The binder covers a surface made mostly of β-strands on a gamma-glutamylcyclotransferase family protein from an unclassified Limnohabitans. Nonpolar and aromatic side chains lie across these strands, with charged residues around the margins. The binder is a three-helix miniprotein of 87 residues.

Target sequence: MSKIVSVFFYGSFMRPEVLAKSAVHPAKFEVAKLNGYDIALDPHANIFPHPMTCVYGILIRASHAELDRLYGVKGVGVFLPEAVLVTVNDTHWVPALCFIPPSRNLQGPDTAYLERLIEAAHLRGLPQDYIARLERFRANKKSPPVRRAQSPRKT

Starting binder sequence: MSLEVKAMLKALQFLTAELEGFRSDDEATEQELKNLLKSATIGRDDAQENIDNTDDPEEIKVFSEALQDFKEIIVMLEAKIAKKQAQ

Modelled complex:
Amino acid sequence: MSKIVSVFFYGSFMRPEVLAKSAVHPAKFEVAKLNGYDIALDPHANIFPHPMTCVYGILIRASHAELDRLYGVKGVGVFLPEAVLVTVNDTHWVPALCFIPPSRNLQGPDTAYLERLIEAAHLRGLPQDYIARLERFRANKKSPPVRRAQSPRKT
Amino acid sequence: MSLEVKAMLKALQFLTAELEGFRSDDEATEQELKNLLKSATIGRDDAQENIDNTDDPEEIKVFSEALQDFKEIIVMLEAKIAKKQAQ
């Protein structure tokens, strides 16, 4: 049988109806925090290393087959798996997989996506101050490019 | 190295660093130690699950070493908690 892993979702897969379309029915979820990352909407949720900030999402248990169904849907785009530690209830750490787009884009937020993300964040009970951070993307500003997981270069 | 191994080793490295940071008996509260114990218990159970779900001898070796390390961390945390409860 497929191995079950902990996975951290911060975007569209926080929406129960999106999970259900791929026959993914988690028995439970936990609100979780990924420290040392920030979030952008360019045009969809994209996270990147950034000290002194965090990203909230949900932690669920899923098989690799379920993950393949979720990330194999046409239009989802390219995501690369990462090993992360997330905090649950500010009390303990859980090792998890997190799927992250390989690069940032110059596009501004997709408005319809952003409203669905905010709705999902409310539904999942993410902290209100984090939801306020997501709401700031409604300003429709083009962000400067931010390079993901890039080591500093010295010449 | 699989992503599950990488996540497991991150958890183990984190717990080891936290325990080294609590070298003084007064630096951690009982609740902080209980939180770490829960994290170590999750790591132990995840390591065992990975051992049970792979046929790769290298993965079995790495997960078995991590399993043993988590067990040792659990024993140390239980002792620190018992000491706190006796104070």

All structures and binding changes here come from computational prediction, with nothing measured in the lab. Each step makes one or more swaps in the binder and is compared with the baseline, the best design up to that point.

The first step is L3K/E49I, and its predicted effect is strongly negative. In the baseline, L3 on helix 1 rests against the target's P81, E82 and L97, while E49 on helix 2 forms a salt bridge with the target's R61. The variant has no reliable bound arrangement. Putting a charge in a largely nonpolar contact and removing an ion pair could each contribute.

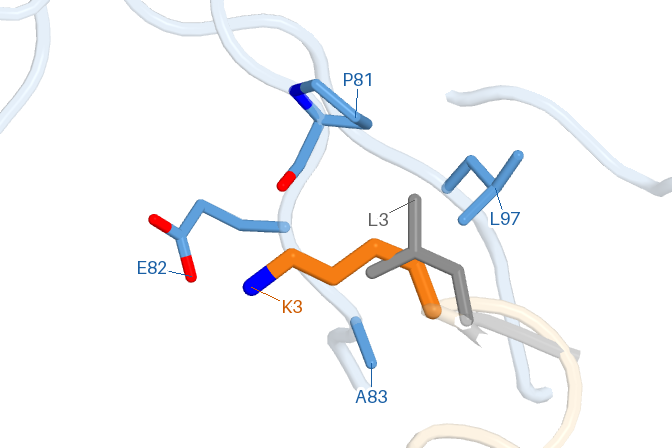
L3K beside the target's P81, E82, A83 and L97, with the old side chain gray, the new one orange and target residues blue. The close-ups each come from a single predicted structure, whose polar contacts are dashed; the discussion ignores those that don't recur across predictions.

K10H/E49R is predicted to be highly deleterious. K10, on helix 1, lies against the target's A83 and V84, and position 49 now offers a positive charge to the positive R61. No convincing complex emerges. Repulsion is a plausible cause, though the histidine may share the blame.

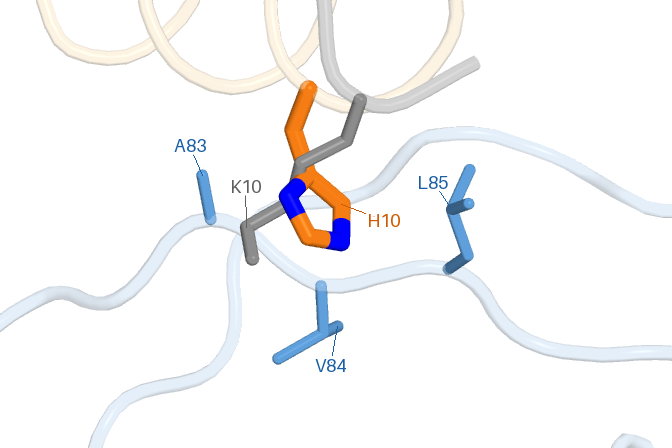
K10H with the target's A83, V84 and L85.

For F14Q, the predicted effect is strongly positive. Glutamine keeps the phenylalanine's contacts from helix 1 to the target's L85 and W93. The binder's L15 now reaches W93 and its I42 reaches V94, while L3 leaves L97. A slimmer, more flexible side chain may let the helices settle better onto the strands. This design becomes the baseline.

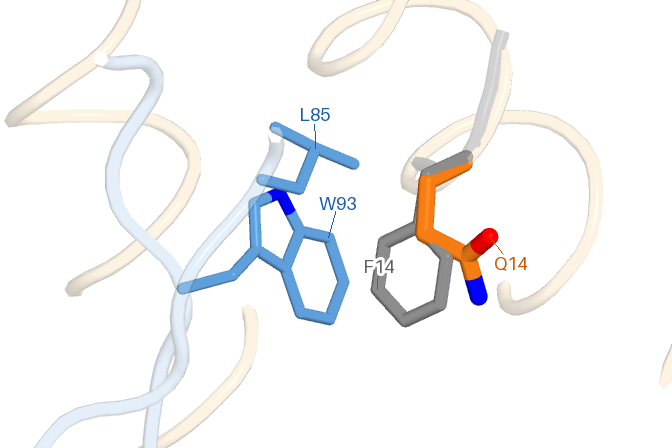
F14Q with the target's L85 and W93.

K10D/A11Q is predicted to be very deleterious. In the baseline, K10 touches the target's A83 and L85, and neighboring A11 sits against P95. The variant cannot be placed on the target with confidence. Aspartate lacks lysine's long carbon chain, and glutamine may be too large for the space an alanine fills.

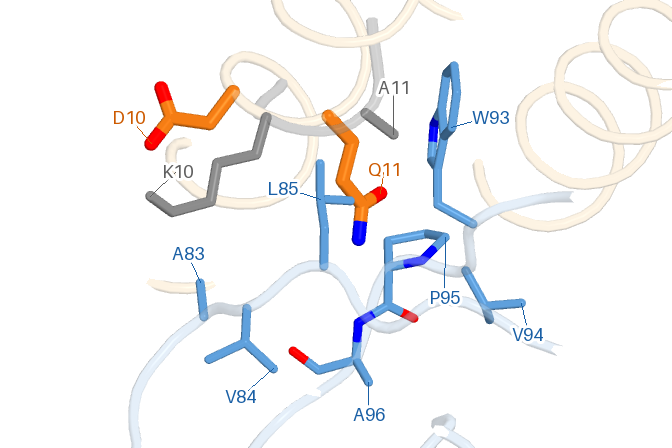
K10D/A11Q overlaid on the baseline pose, near the target's A83, L85 and P95.

With K6N/K38Q comes a large negative predicted effect. K6 on helix 1 only grazes the target's A83, while K38 on helix 2 lies against H92. Both swaps shorten a side chain and remove a positive charge, but these modest contacts do not readily explain why the binding mode becomes uncertain.

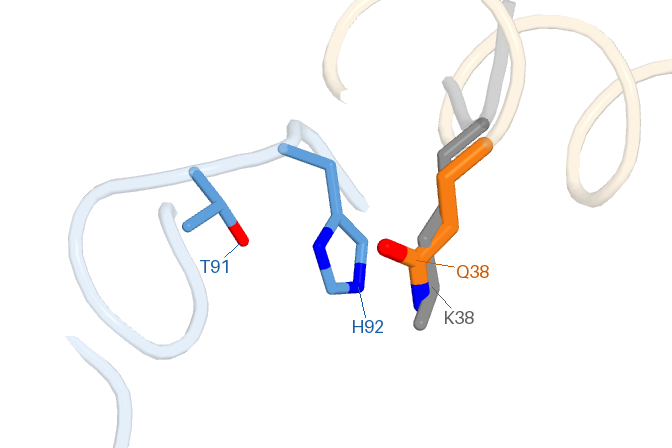
K38Q with the target's T91 and H92.

Q14K/N35F is predicted to be highly beneficial. Lysine retains the contacts with the target's L85 and W93, although the binder's K10 loses L85. On helix 2, N35 touches only the target's T91, whereas phenylalanine spreads across T87, D90, T91, H92 and W93. The ring's broad coverage of this hairpin is an appealing explanation, but neither swap is tested alone. Both enter the baseline.

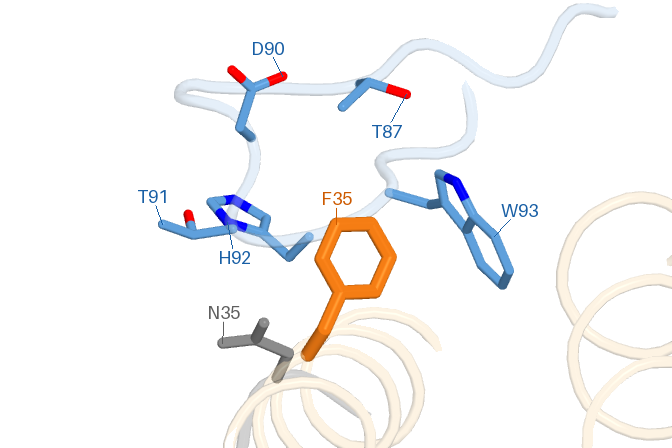
N35F with the target's T87, D90, T91, H92 and W93.

The charge reversal E32K is predicted to be neutral. Neither side chain at this helix 2 position makes a lasting contact with the target, which probably explains the tolerance. The baseline keeps E32.

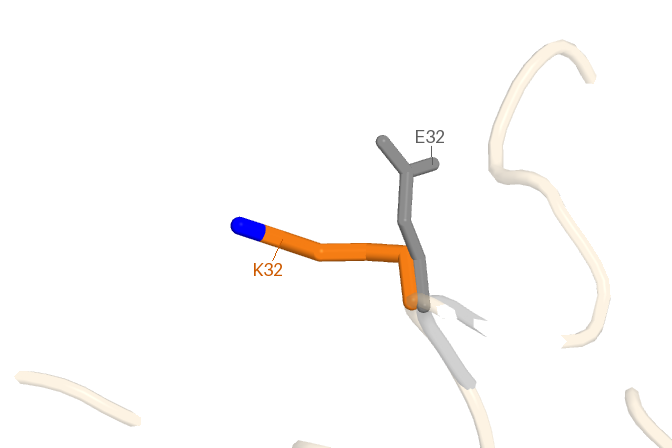
E32K, with no target residue near enough to be drawn.

For V5T/N50F, the predicted effect is positive. The binder's V5 on helix 1 has no stable target contact, and threonine just brushes the target's K3 and H64. On helix 2, phenylalanine gives up N50's hydrogen bond to K3 but stays against that lysine, whose carbon chain can suit a ring.

The whole binder also shifts: its E4 trades packing against the target's K3 and V5 for H64 and L97, ending up near the like-charged D68, and its L3 leaves E82. The gain may reflect this new seating as much as either side chain. Both swaps are carried forward.

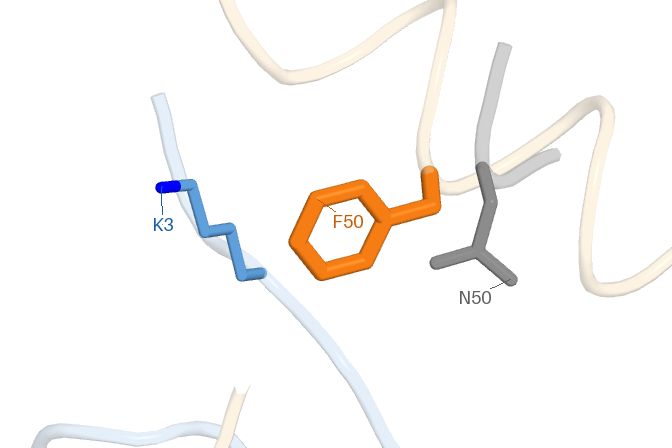
N50F with the target's K3.

F35A/F50K has a strongly negative predicted effect, and the binder no longer finds a dependable position. Alanine cannot cover the target's hairpin from T87 to W93 as F35 does, and the new lysine would face the target's positive K3. Either change could be responsible.

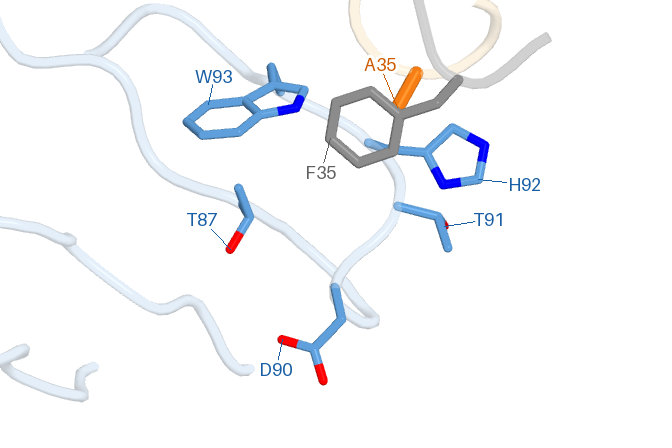
F35A with the target's T87, D90, T91, H92 and W93.

K14F/F35N, which restores two starting residues, is predicted to be neutral. F14 touches the target's A83 and L85 just as K14 does. N35 covers less surface than the ring but hydrogen-bonds to the backbone of the target's T91. Elsewhere, the binder's E4 gains P81 and F99 and its F22 gains W93, while the E4–H64 and I42–H92 contacts and the E49–R61 salt bridge disappear.

The earlier gains at positions 14 and 35 therefore seem to depend on context, since their reversal makes little difference with T5 and F50 present. The baseline keeps K14 and F35.

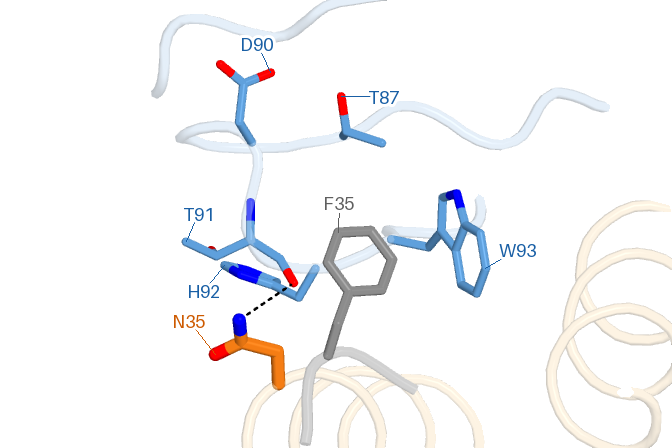
F35N with the target's T87, D90, T91, H92 and W93.

A11F/S39W is predicted to be severely deleterious. A11 fits against the target's A83 and P95, while S39 on helix 2 touches W93 and hydrogen-bonds to its backbone. With large rings in both places, no credible complex is found. Crowding is the likely reason, and this is another unfavorable variant with a larger residue 11.

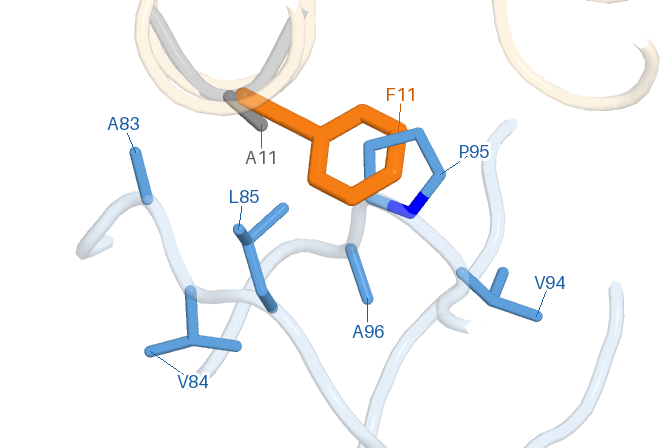
A11F overlaid on the baseline pose, near the target's A83, V84, L85 and P95.

The predicted effect of S39T/D52N is negative. Threonine preserves the hydrogen bond and packing with the target's W93, while position 52 on helix 2 loses a faint touch with M1. The binder's L15 and L19 also leave W93, and K14 leaves A83. Threonine's extra methyl group may disturb a close fit, though D52N cannot be excluded.

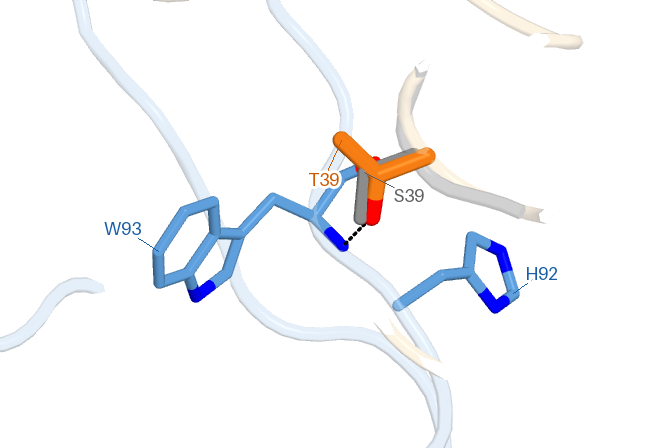
S39T with the target's H92 and W93.

K38W/E59W is predicted to be strongly deleterious. W38 keeps the target's H92 and adds V94, but E59 on helix 3 loses its salt bridge with the target's K3, and W59 makes no lasting contact. The binder's E4 gains contacts, including a hydrogen bond to H64, yet F35 slips off T87 and D90 and E18 leaves L85. These losses appear to outweigh the additions.

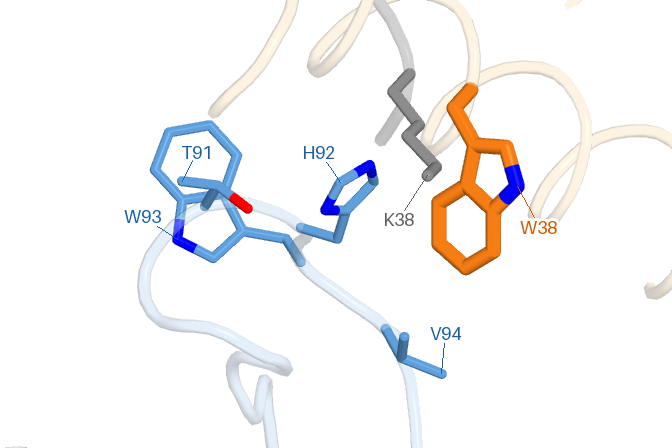
K38W with the target's T91, H92, W93 and V94.

T54I, in the loop after helix 2, has a negligible predicted effect. Threonine skims the target's M1 and K3, isoleucine skims only K3, and the binder's E4 picks up F99. The position seems too peripheral for the swap to matter, and T54 stays.

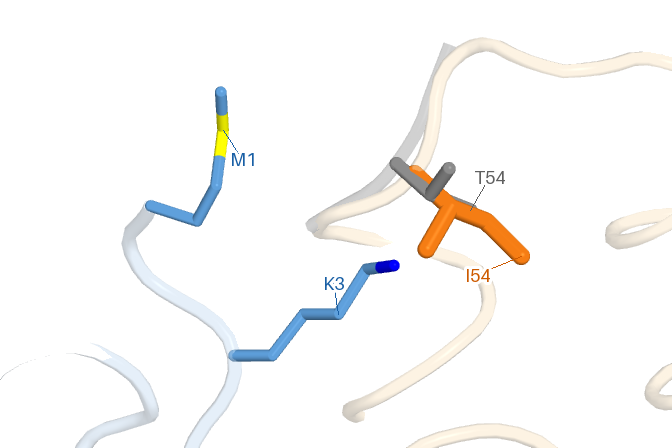
T54I with the target's M1 and K3.

For S39I/I42H, the predicted effect is sharply negative. I39 touches the target's H92 and W93 but has no hydroxyl for the backbone hydrogen bond. One turn along helix 2, H42 loses the isoleucine's contact with H92. The binder's F35 pulls away from T87, D90 and W93, which suggests a loosened hold on the hairpin despite new contacts from E4 and F22.

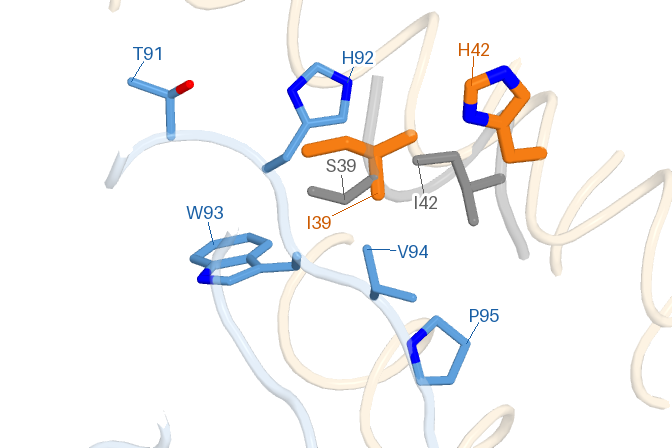
S39I/I42H with the target's T91, H92, W93, V94 and P95.

E4Q/L36A is predicted to be neutral. On helix 1, glutamine replaces an unfavorable charge pairing with a hydrogen bond to the target's D68, keeps H64 and exchanges L97 for L67. On helix 2, alanine loses L36's contact with the target's W93, while the binder's N53 gains S2. A gain and a loss may cancel, or both may be minor. The baseline is unchanged.

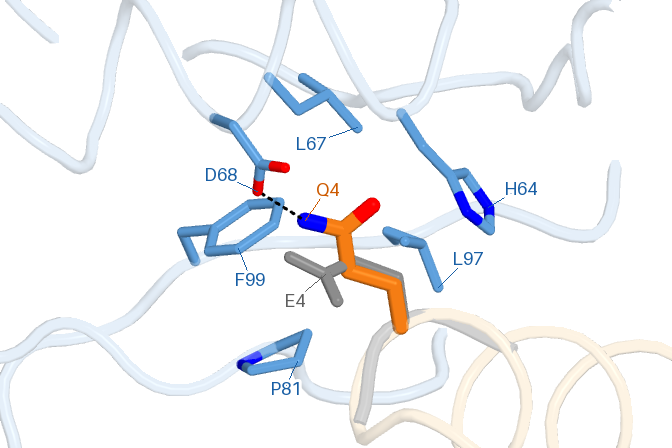
E4Q with the target's H64, L67, D68 and L97.

M8V/E18G, both on helix 1, is predicted to be highly deleterious. M8 reaches the target's V5 and P95, and E18 lies along L85 and W93. The variant has no well-defined place on the target. Shorter side chains would probably leave gaps, and both glycine and valine are poorer helix formers than the residues they replace.

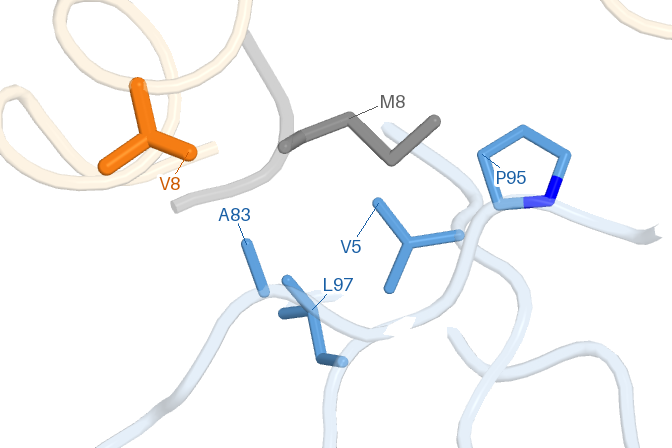
M8V overlaid on the baseline pose, near the target's V5, A83, P95 and L97.

K10P/K38R has a negative predicted effect. Proline only just reaches the target's A83, where lysine makes firmer contact. Arginine keeps the contact with H92, and the binder's D55 loses the target's M1. Proline's tendency to disrupt a helix makes it the likelier culprit, although the swaps are not separated.

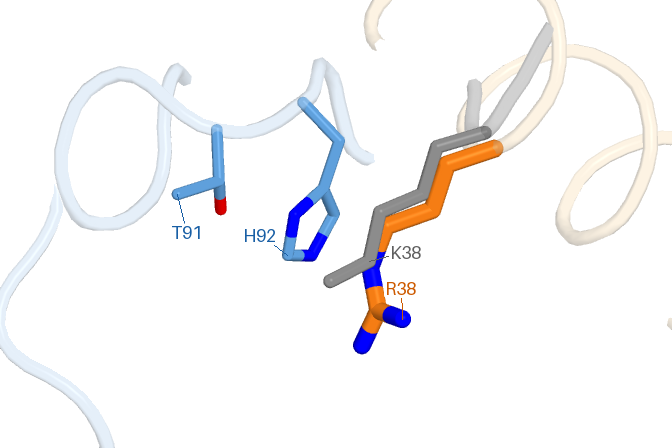
K38R with the target's T91 and H92.

The best design overall is the baseline established by V5T/N50F. It differs from the start by V5T/F14K/N35F/N50F, has a confidently modelled interface, and is predicted to bind far better.

Final binder sequence: MSLETKAMLKALQKLTAELEGFRSDDEATEQELKFLLKSATIGRDDAQEFIDNTDDPEEIKVFSEALQDFKEIIVMLEAKIAKKQAQ

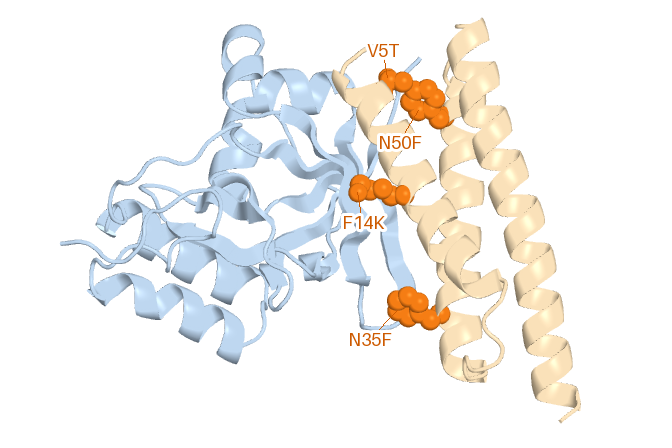
The final complex, with the target pale blue, the binder pale orange and side chains that differ from the start shown as orange spheres.

The predictions favor a binder that covers the target's A83, L85, W93 and P95 with nonpolar surface. On helix 1, this comes from M8, L12, L15, L19 and a small A11, together with the carbon chains of K10, K14 and E18. Position 14 accepts glutamine, lysine or phenylalanine, with the preference depending on the rest of the design.

On helix 2, the favored arrangement has a small serine at 39 hydrogen-bonding to the backbone of the target's W93, with K38 and I42 against H92. Phenylalanine at 35 covers the hairpin, though a hydrogen-bonding asparagine can also serve. At the margin, the binder's acidic D46 and E49 pair with the target's R61, while E59 and the ring of F50 meet its K3.

The predictions argue against enlarging positions 11 and 39, placing positive charge opposite R61 or K3, shortening the side chains that cover the strands, and putting proline or glycine within helix 1. These cautions come from paired swaps, so each is an inference. Binder positions 32 and 54, which contact the target little or not at all, look the freest to vary.